Researcher: How does an antibody grip a helical surface where acidic and basic side chains crowd around a few hydrophobic ones? The target is an Lrp/AsnC family transcriptional regulator from Thermoprotei.

Target: MSKLVESYILILVETGKEYEVAEEIKRIKGVEDVLITYGIYDIVVKVETESLEKLNEIVTRIRRIPGVRQTTTLVGVGV

Starting Fv: VH: EVQLVESGGGLVKPGGSLKLSCAASGFTFNLVAMSWVRQTPEKRLEWVAMILADGSETYYPDSVKGRFTISRDNAKNTLYLQMSSLRSEDTAMYYCARTFFTVGADYWGQGTLVTVSA VL: DIQMTQSPASQSASLGESVTITCLASQTVDLELAWYQQKPGKSPQLLIYAADELADGVPSRFSGSGSGTKFSFKISSLQAEDFVSYYCQQYLETPWTFGGGTKLEIK

Predicted starting complex, target first:
């Protein structure tokens, strides 16, 4: 078994789309937590995946949700 | 528990109109995109309409575009399909489904039958 | 529109055997591919989404694989209740489209 990759995905959405986008994201396997936030980003997603390839698949699927404007991925190292 | 209950099906002549309803319960309706999917007598499944959770966008295949209108009333937890200019090929069981761009259609109602016949 | 070609249209098998159903997409659907089961007189039920993820409560004898344009659905150790119809569906691009279905019949 390869070691799990922990990541955070920082998301900007169209105004008013935060909760419906979060509902979509919660259904993706590998998503551990979804937090709607105040500040620069609208949603922060904690992800655990078995590889960087699986992480990229999740990011791509999030970007396709109507209302998602931008994603930024922070990949964990040294855990 | 999620429940989706369709109603409003029946027999209608070609060129006629019919409005279907779907009563939803057991989930936060206004946060979920909804769809209508039909199944023909030959058992083929066809997606015929989708509406975003807030009603801001709708999507249709060319086969029904301009004839079918999906709508929702989030205060009543109800989804609608207004069908007009009906044709014999629109004969089908019509299902209400909740749909996600990340999953597809994770829950379906039991359907309501629409028969278009002279 | 993305066309989904599902094969075979029908399949006979015995209890305890394994079967594989295939869907071909006319263009890539990446991983946005679902499989549904439909029992006679009932609505479809989601079994698999994202090509290979089991929906909640779905027995592990069901599995999916593939990406892009070619997808497979497999049932291992067939049970009596599995002899029903199955459909694939892409949900990458509207209009969402279904395969033609596969009816699984007991020998």
């Amino acid at each position: 078994m390869s070691k799990l990759v922990e990541s955070y995905i920082l998301i900007l959405v169209e105004t008013g789309k935060e909760y419906e986008v979060a509902e979509e994201i919660k259904r993706i396997k590998g998503v551990e937590d979804v937090l709607i936030t105040y500040g620069i980003y609208d949603i922060v997603v904690k992800v655990e995946t078995e590889s960087l390839e699986k992480l990229n698949e999740i990011v791509t699927r999030i970007r396709r949700i109507p209302g998602v404007r931008q994603t930024t991925t922070l990949v964990g190292v040294g855990v | 528990e999620v429940q989706l209950v369709e109603s409003g099906g029946g027999l209608v002549k070609p060129g006629g109109s019919l409005k279907l309803s779907c009563a939803a319960s057991g989930f936060t309706f206004n946060l979920v995109a909804m769809s209508w999917v039909r199944q023909t007598p030959e058992k083929r499944l066809e997606w015929v309409a989708m509406i975003l959770a807030d009603g801001s966008e709708t999507y249709y295949p060319d086969s029904v575009k301009g004839r079918f209108t999906i709508s929702r009333d989030n205060a009543k937890n109800t989804l609608y399909l207004q069908m007009s200019s009906l044709r014999s090929e629109d004969t089908a069981m019509y299902y209400c489904a909740r749909t996600f761009f990340t999953v597809g259609a994770d829950y379906w109602g039991q359907g309501t039958l629409v028969t278009v016949s002279a | 529109d993305i066309q989904m070609t599902q094969s075979p249209a029908s399949q006979s098998a015995s209890l305890g055997e394994s079967v594989t159903i295939t869907c071909l997409a006319s263009q890539t659907v990446d991983l946005e591919l679902a499989w549904y089961q439909q029992k006679p007189g009932k609505s479809p039920q989601l079994l698999i989404y994202a090509a290979d993820e089991l929906a909640d409560g779905v027995p592990s004898r069901f599995s999916g694989s593939g990406s892009g344009t070619k997808f497979s659905f497999k049932i291992s150790s067939l049970q009596a209740e599995d002899f029903v119809s199955y459909y694939c569906q892409q949900y990458l691009e509207t209009p969402w489209t279904f395969g033609g279905g596969t009816k699984l019949e007991i020998k």

Modeller: It has to match alternating charges while fitting the shape between them. Every structure and outcome here is a computed estimate, with nothing measured. Numbering runs sequentially along each chain. Antibody residues are marked heavy or light, and unmarked residues are the target's.

Researcher: What does heavy V32I + E57R do? Neither original residue, in CDR-H1 and CDR-H2 respectively, has a lasting contact.

Modeller: It ranks higher and becomes the baseline. Heavy R57 forms a salt bridge with E14, heavy I32 grazes E23 and R27, and heavy A53 gains a backbone hydrogen bond to E20. Replacing an acid with a base near E14 plausibly helps.

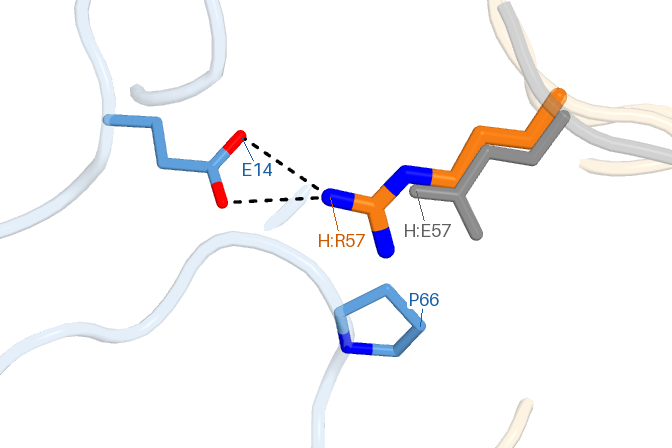
Heavy E57R near target E14 and P66, with the old side chain gray, the new one orange and target residues blue. Only one of the repeated predictions is pictured each time, with dashes for its possible hydrogen bonds; the text goes by what most predictions agree on, which may be fewer bonds.

Researcher: And heavy A53G + F100L? The alanine lies against E20, and the CDR-H3 phenylalanine against E24 and R27.

Modeller: This ranks far lower. No reliable pose emerges, so contacts cannot explain why.

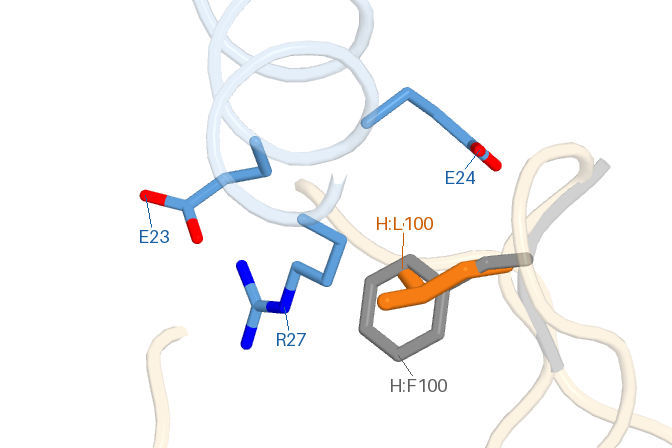
Heavy F100L, overlaid on the baseline pose, with target E23, E24 and R27.

Researcher: Take heavy L52T + light E53D. The leucine skims K17, E20 and P66, while the CDR-L2 glutamate forms a salt bridge with K29.

Modeller: The modelled interface improves, and both mutations are kept. Heavy T52 only brushes E20, light D53 touches K29 without the bridge, and heavy A53 loses its hydrogen bond. These contacts don't account for the gain.

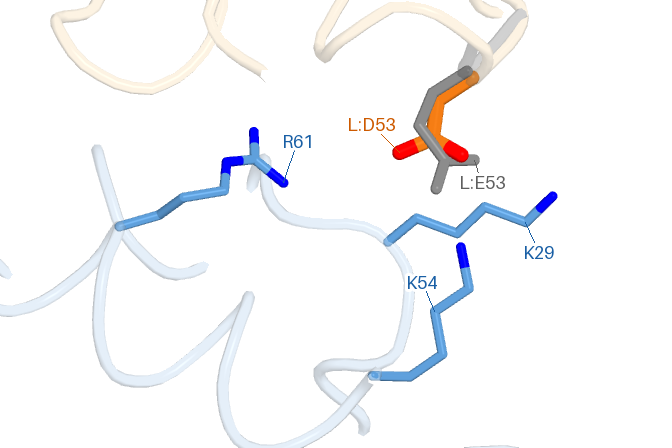
Light E53D with target K29, K54 and R61.

Researcher: What about heavy A53G + A105M with light L33V + L92F? Heavy A53 meets E20, light L92 in CDR-L3 meets R64, and the other two make no regular contact.

Modeller: Together they rank higher and form the new baseline. Heavy G53 and D54 both gain backbone hydrogen bonds to E20, and light F92 rests on R64. Glycine may let the loop settle closer, and aromatic rings suit arginine, but no mutation can be credited alone.

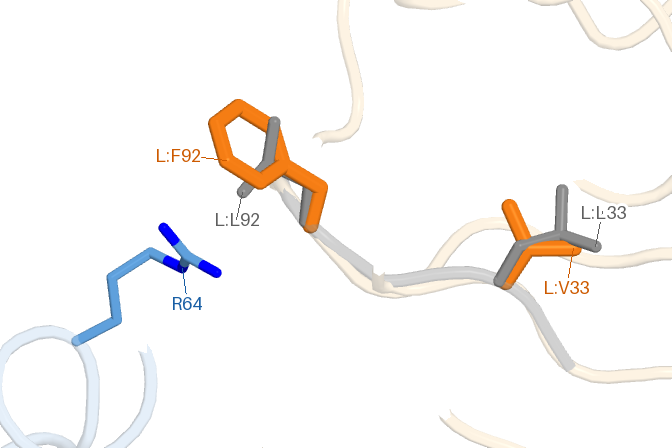
Light L92F + L33V with target R64.

Researcher: Consider heavy D54H + F101V. The aspartate pairs with K17 but also sits against the like-charged E20. The phenylalanine covers E24 and P66.

Modeller: That is predicted to impair binding, so the baseline stands. Heavy H54 hydrogen-bonds to E20 but gives up the K17 bridge. Heavy V101 keeps its neighbours and adds I65, though it may cover them less fully than a ring.

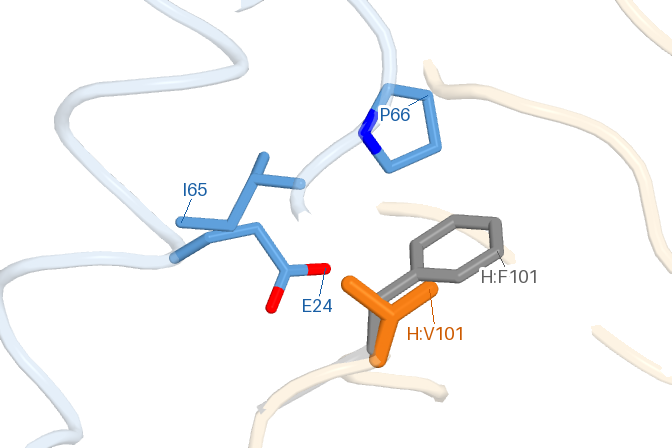
Heavy F101V with target E24, I65 and P66.

Researcher: How does heavy R57Y + light A50R fare? The arginine bridges to E14 and leans on P66, and the alanine just reaches R61.

Modeller: The modelled interface deteriorates sharply. Heavy Y57 trades the salt bridge for a hydrogen bond, and light R50 puts positive charge beside R61. Both probably weaken the charge match.

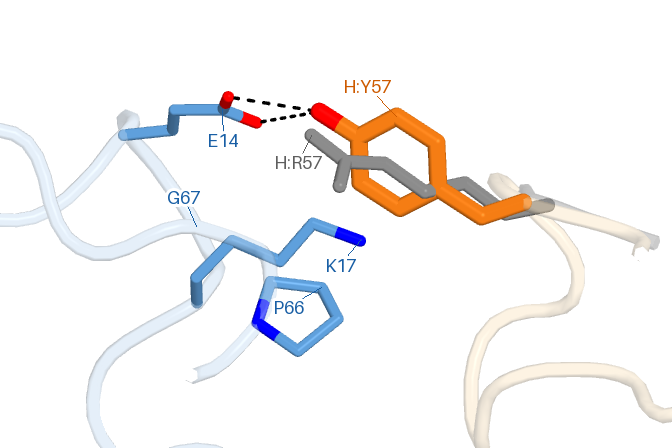
Heavy R57Y with target E14, K17, P66 and G67.

Researcher: Next is heavy T102W + D106Y. The CDR-H3 threonine nestles among E24, I28 and I65, hydrogen-bonding to E24 and, through the backbone, R61. The aspartate has no persistent partner.

Modeller: The pair ranks much lower. Heavy W102 touches I28, R61 and I65 but loses all those hydrogen bonds, and heavy Y106 finds no partner. The indole is probably too large for this recess.

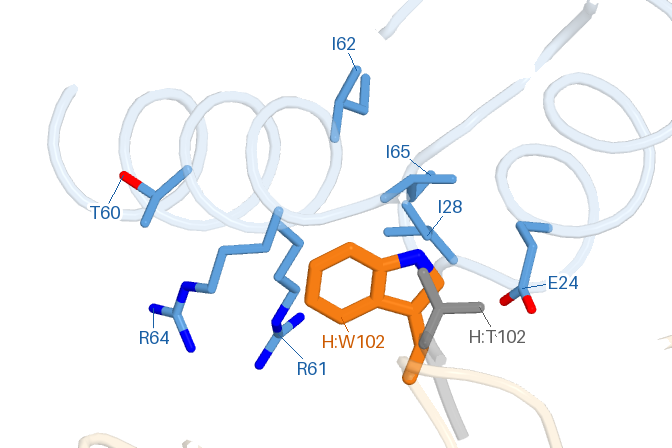
Heavy T102W among target E24, I28, R61 and I65.

Researcher: What happens with heavy I32V + D54G? The isoleucine now rests on E23, and the aspartate lies between K17 and E20.

Modeller: The ranking is essentially unchanged, and the baseline stays. Heavy V32 only grazes E23. Heavy G54 keeps the backbone bond to E20, and shedding the repulsion from that glutamate may offset losing the K17 bridge.

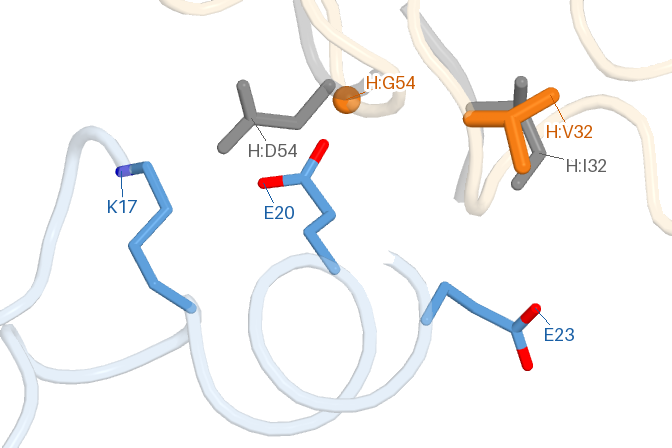
Heavy D54G + I32V with target K17, E20 and E23.

Researcher: And heavy R57K + T102Y with light L31D + E32V? The heavy residues hold E14 and the recess. In CDR-L1, the leucine contacts E57 and the glutamate pairs with R64.

Modeller: Predicted binding is greatly impaired. Those salt bridges to E14 and R64 vanish, and heavy Y102 loses the bonds to E24. Light D31 pairs with R61 but sits near the acidic E57. Bulk in the recess is again a suspect, among several.

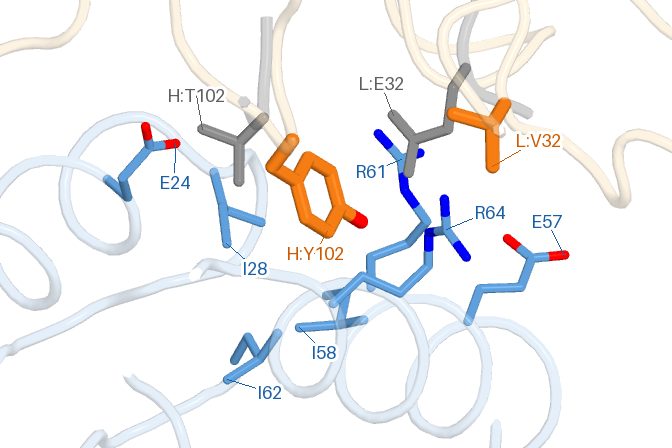
Heavy T102Y + light E32V with target E24, I28, R61 and R64.

Researcher: What of light L31V + D53P, whose original residues touch E57 and K29 respectively?

Modeller: They rank far lower, without a trustworthy pose. Proline might distort CDR-L2, but there are no contacts to support that guess.

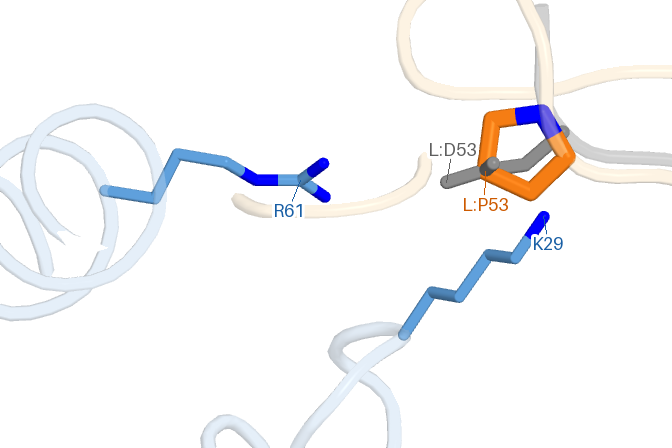
Light D53P with target K29 and R61.

Researcher: Take heavy L31T + T102V. The CDR-H1 leucine spans Y19 and E23, and the threonine lends its hydroxyl to E24.

Modeller: This step comes out about level and is not adopted. Heavy T31 keeps only Y19. Heavy V102 retains the packing and the backbone bonds to E24 and R61. Valine is shaped like threonine, which suggests that fit matters more here than the hydroxyl.

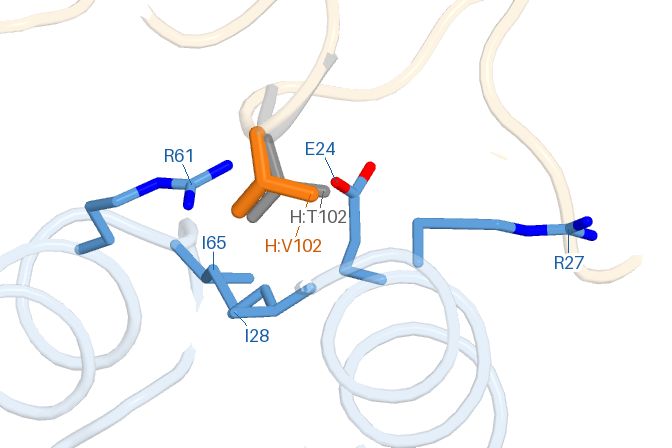
Heavy T102V with target E24, I28, R61 and I65.

Researcher: How about heavy L31F + F101L + D106G with light L31W? Heavy L31 meets Y19 and E23, heavy F101 meets E24 and P66, heavy D106 is unengaged, and light L31 meets E57.

Modeller: The modelled interface deteriorates badly. Heavy F31 loses E23, heavy L101 keeps its partners, and light W31 adds T60. Heavy T102 no longer packs against E24, so the larger rings may shift the fit, though the cause is unclear.

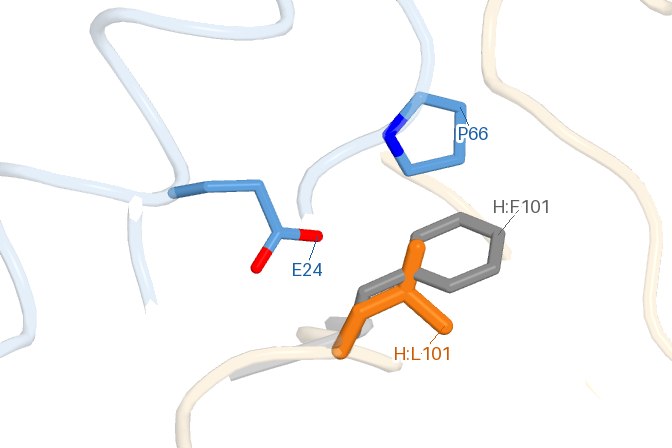
Heavy F101L with target E24 and P66.

Researcher: And heavy R98W + F101N? This CDR-H3 arginine sits near the like-charged R27, while the phenylalanine covers E24 and P66.

Modeller: Their rank is far below the baseline's. Heavy W98 hardly reaches R27. Heavy N101 gains a hydrogen bond to E24 but stops packing against it, and heavy S56 loses its bond to K17. Removing the repulsion apparently cannot make up for the lost rings and contacts around CDR-H2 and P66.

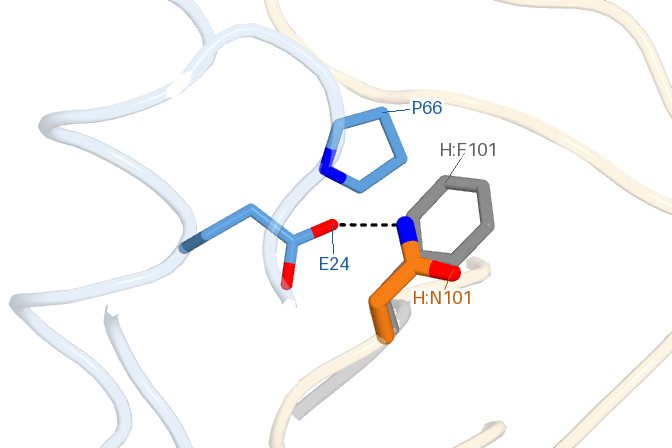
Heavy F101N with target E24 and P66.

Researcher: Consider heavy G53K + light Y49M. The glycine's backbone bonds to E20, and the framework tyrosine skims R27 and R61.

Modeller: A large loss of binding is predicted. Heavy K53 touches E20 without a salt bridge, and light M49 merely brushes R27. Both CDR-H2 backbone bonds to E20 go, as does the K17 bridge, suggesting that lysine pushes the loop away.

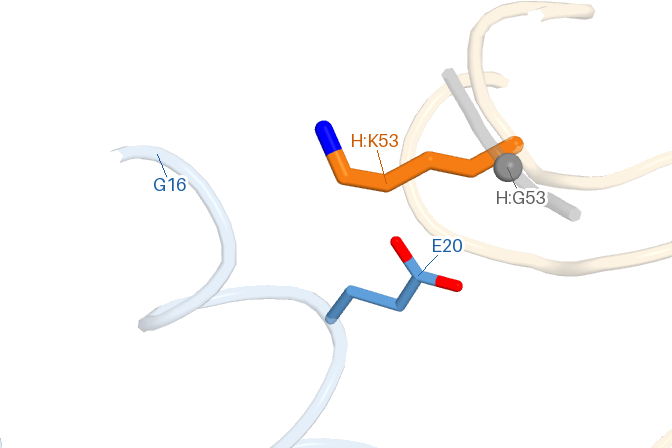
Heavy G53K with target G16 and E20.

Researcher: What does heavy D54L + light F92P do? The aspartate pairs with K17 beside E20, and the phenylalanine lies on R64.

Modeller: It ranks lower. Heavy L54 keeps the backbone bond to E20 but loses the bridge, and light P92 scarcely meets R64. Since glycine seemed tolerated at heavy 54, leucine's bulk or the missing light-chain ring may matter more than the charge.

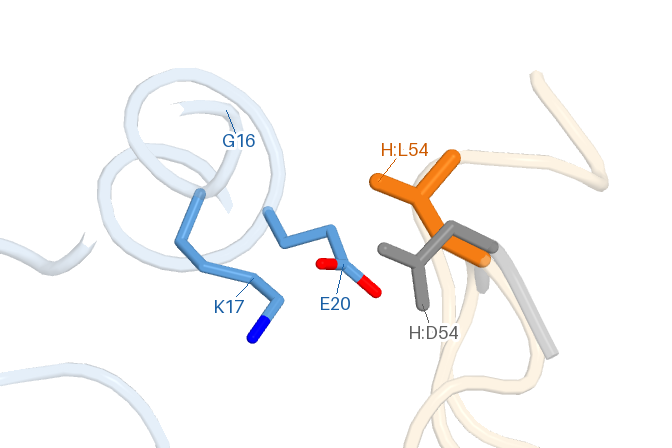
Heavy D54L with target G16, K17 and E20.

Researcher: Then heavy G53Y + Y59S? The glycine bonds to E20, and the CDR-H2 tyrosine lightly touches P66.

Modeller: The modelled interface deteriorates markedly. Heavy Y53 hydrogen-bonds to the G16 backbone, and heavy S59 is out of contact. As with lysine, the backbone bonds to E20 and the K17 bridge disappear, again pointing to crowding.

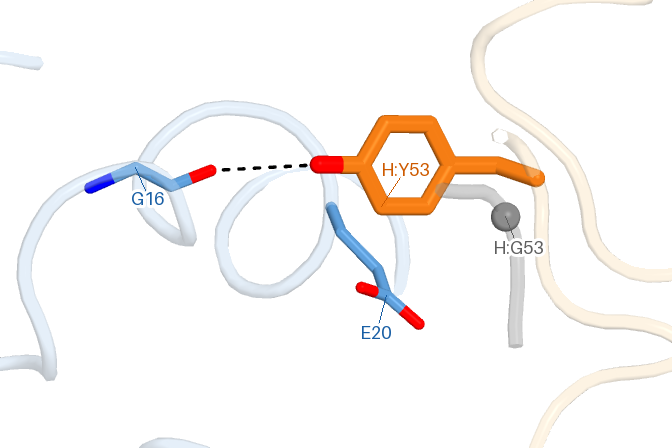
Heavy G53Y with target G16 and E20.

Researcher: What about heavy S56L + R57L? The serine hydrogen-bonds to K17, and the arginine engages E14 and P66.

Modeller: These are predicted to impair binding. Heavy L56 finds no stable partner and heavy L57 only grazes P66. Leucines cannot supply the polar contacts that this charged edge seems to favor.

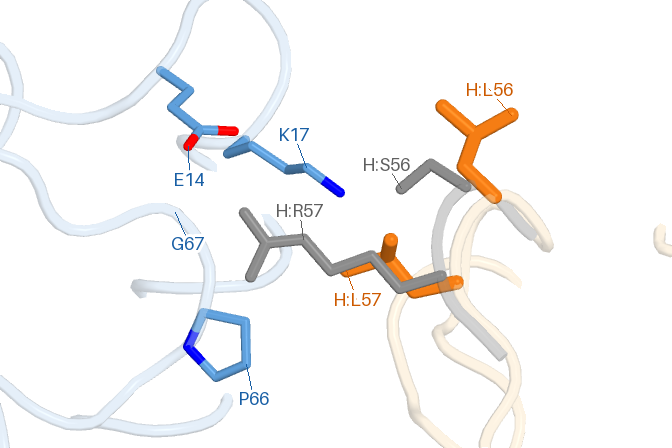
Heavy R57L + S56L with target E14, K17 and P66.

Researcher: And heavy F100L + light L31Q? The phenylalanine lies across E24 and R27, and the leucine against E57.

Modeller: The step ranks much lower. Heavy L100 keeps both neighbours, while light Q31 makes only faint contact with K54 and E57. Both variants carrying heavy F100L fall steeply, hinting that R27 prefers a flat ring, though neither isolates the mutation.

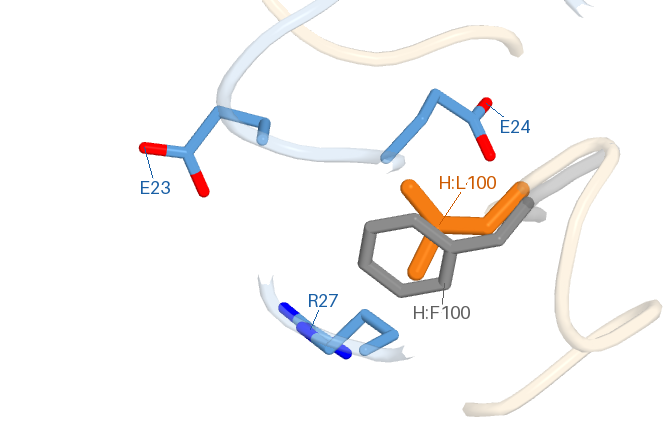
Heavy F100L with target E23, E24 and R27.

Researcher: Which design is best overall?

Modeller: The baseline from the fourth step, with heavy V32I + L52T + A53G + E57R + A105M and light L33V + E53D + L92F. It ranks far higher than the start, and its predicted interface is confident.

Final Fv: VH: EVQLVESGGGLVKPGGSLKLSCAASGFTFNLIAMSWVRQTPEKRLEWVAMITGDGSRTYYPDSVKGRFTISRDNAKNTLYLQMSSLRSEDTAMYYCARTFFTVGMDYWGQGTLVTVSA VL: DIQMTQSPASQSASLGESVTITCLASQTVDLEVAWYQQKPGKSPQLLIYAADDLADGVPSRFSGSGSGTKFSFKISSLQAEDFVSYYCQQYFETPWTFGGGTKLEIK

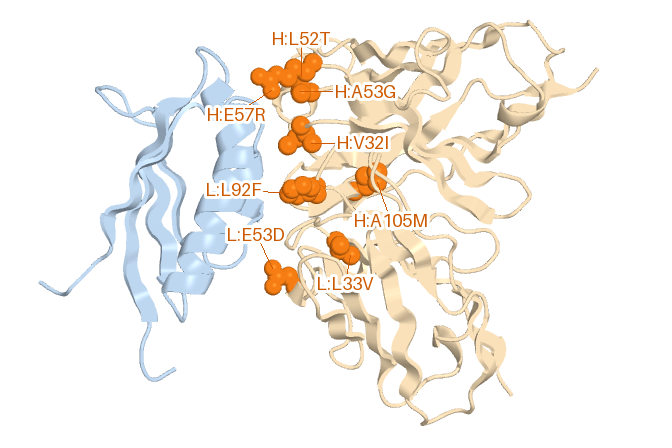
The final complex, with the target pale blue, the antibody pale orange and side chains that differ from the start as orange spheres.

Researcher: So what does this target want?

Modeller: At the centre, the predictions favor a small branched residue at heavy 102, threonine or valine, between E24, I28 and I65. Beside it they favor phenylalanines at heavy 100 and 101, against R27 and P66. In CDR-H2 they favor glycine at heavy 53 by E20, serine at heavy 56 for K17, and arginine at heavy 57 for E14, with aspartate or glycine at heavy 54. On the light chain they favor leucine at 31 against E57, and glutamate at 32 and phenylalanine at 92 around R64.

They argue against bulk at heavy 53 or 102, added positive charge beside R61, and stripping polar groups from heavy 56 and 57. Because the mutations come in groups, each preference remains an inference.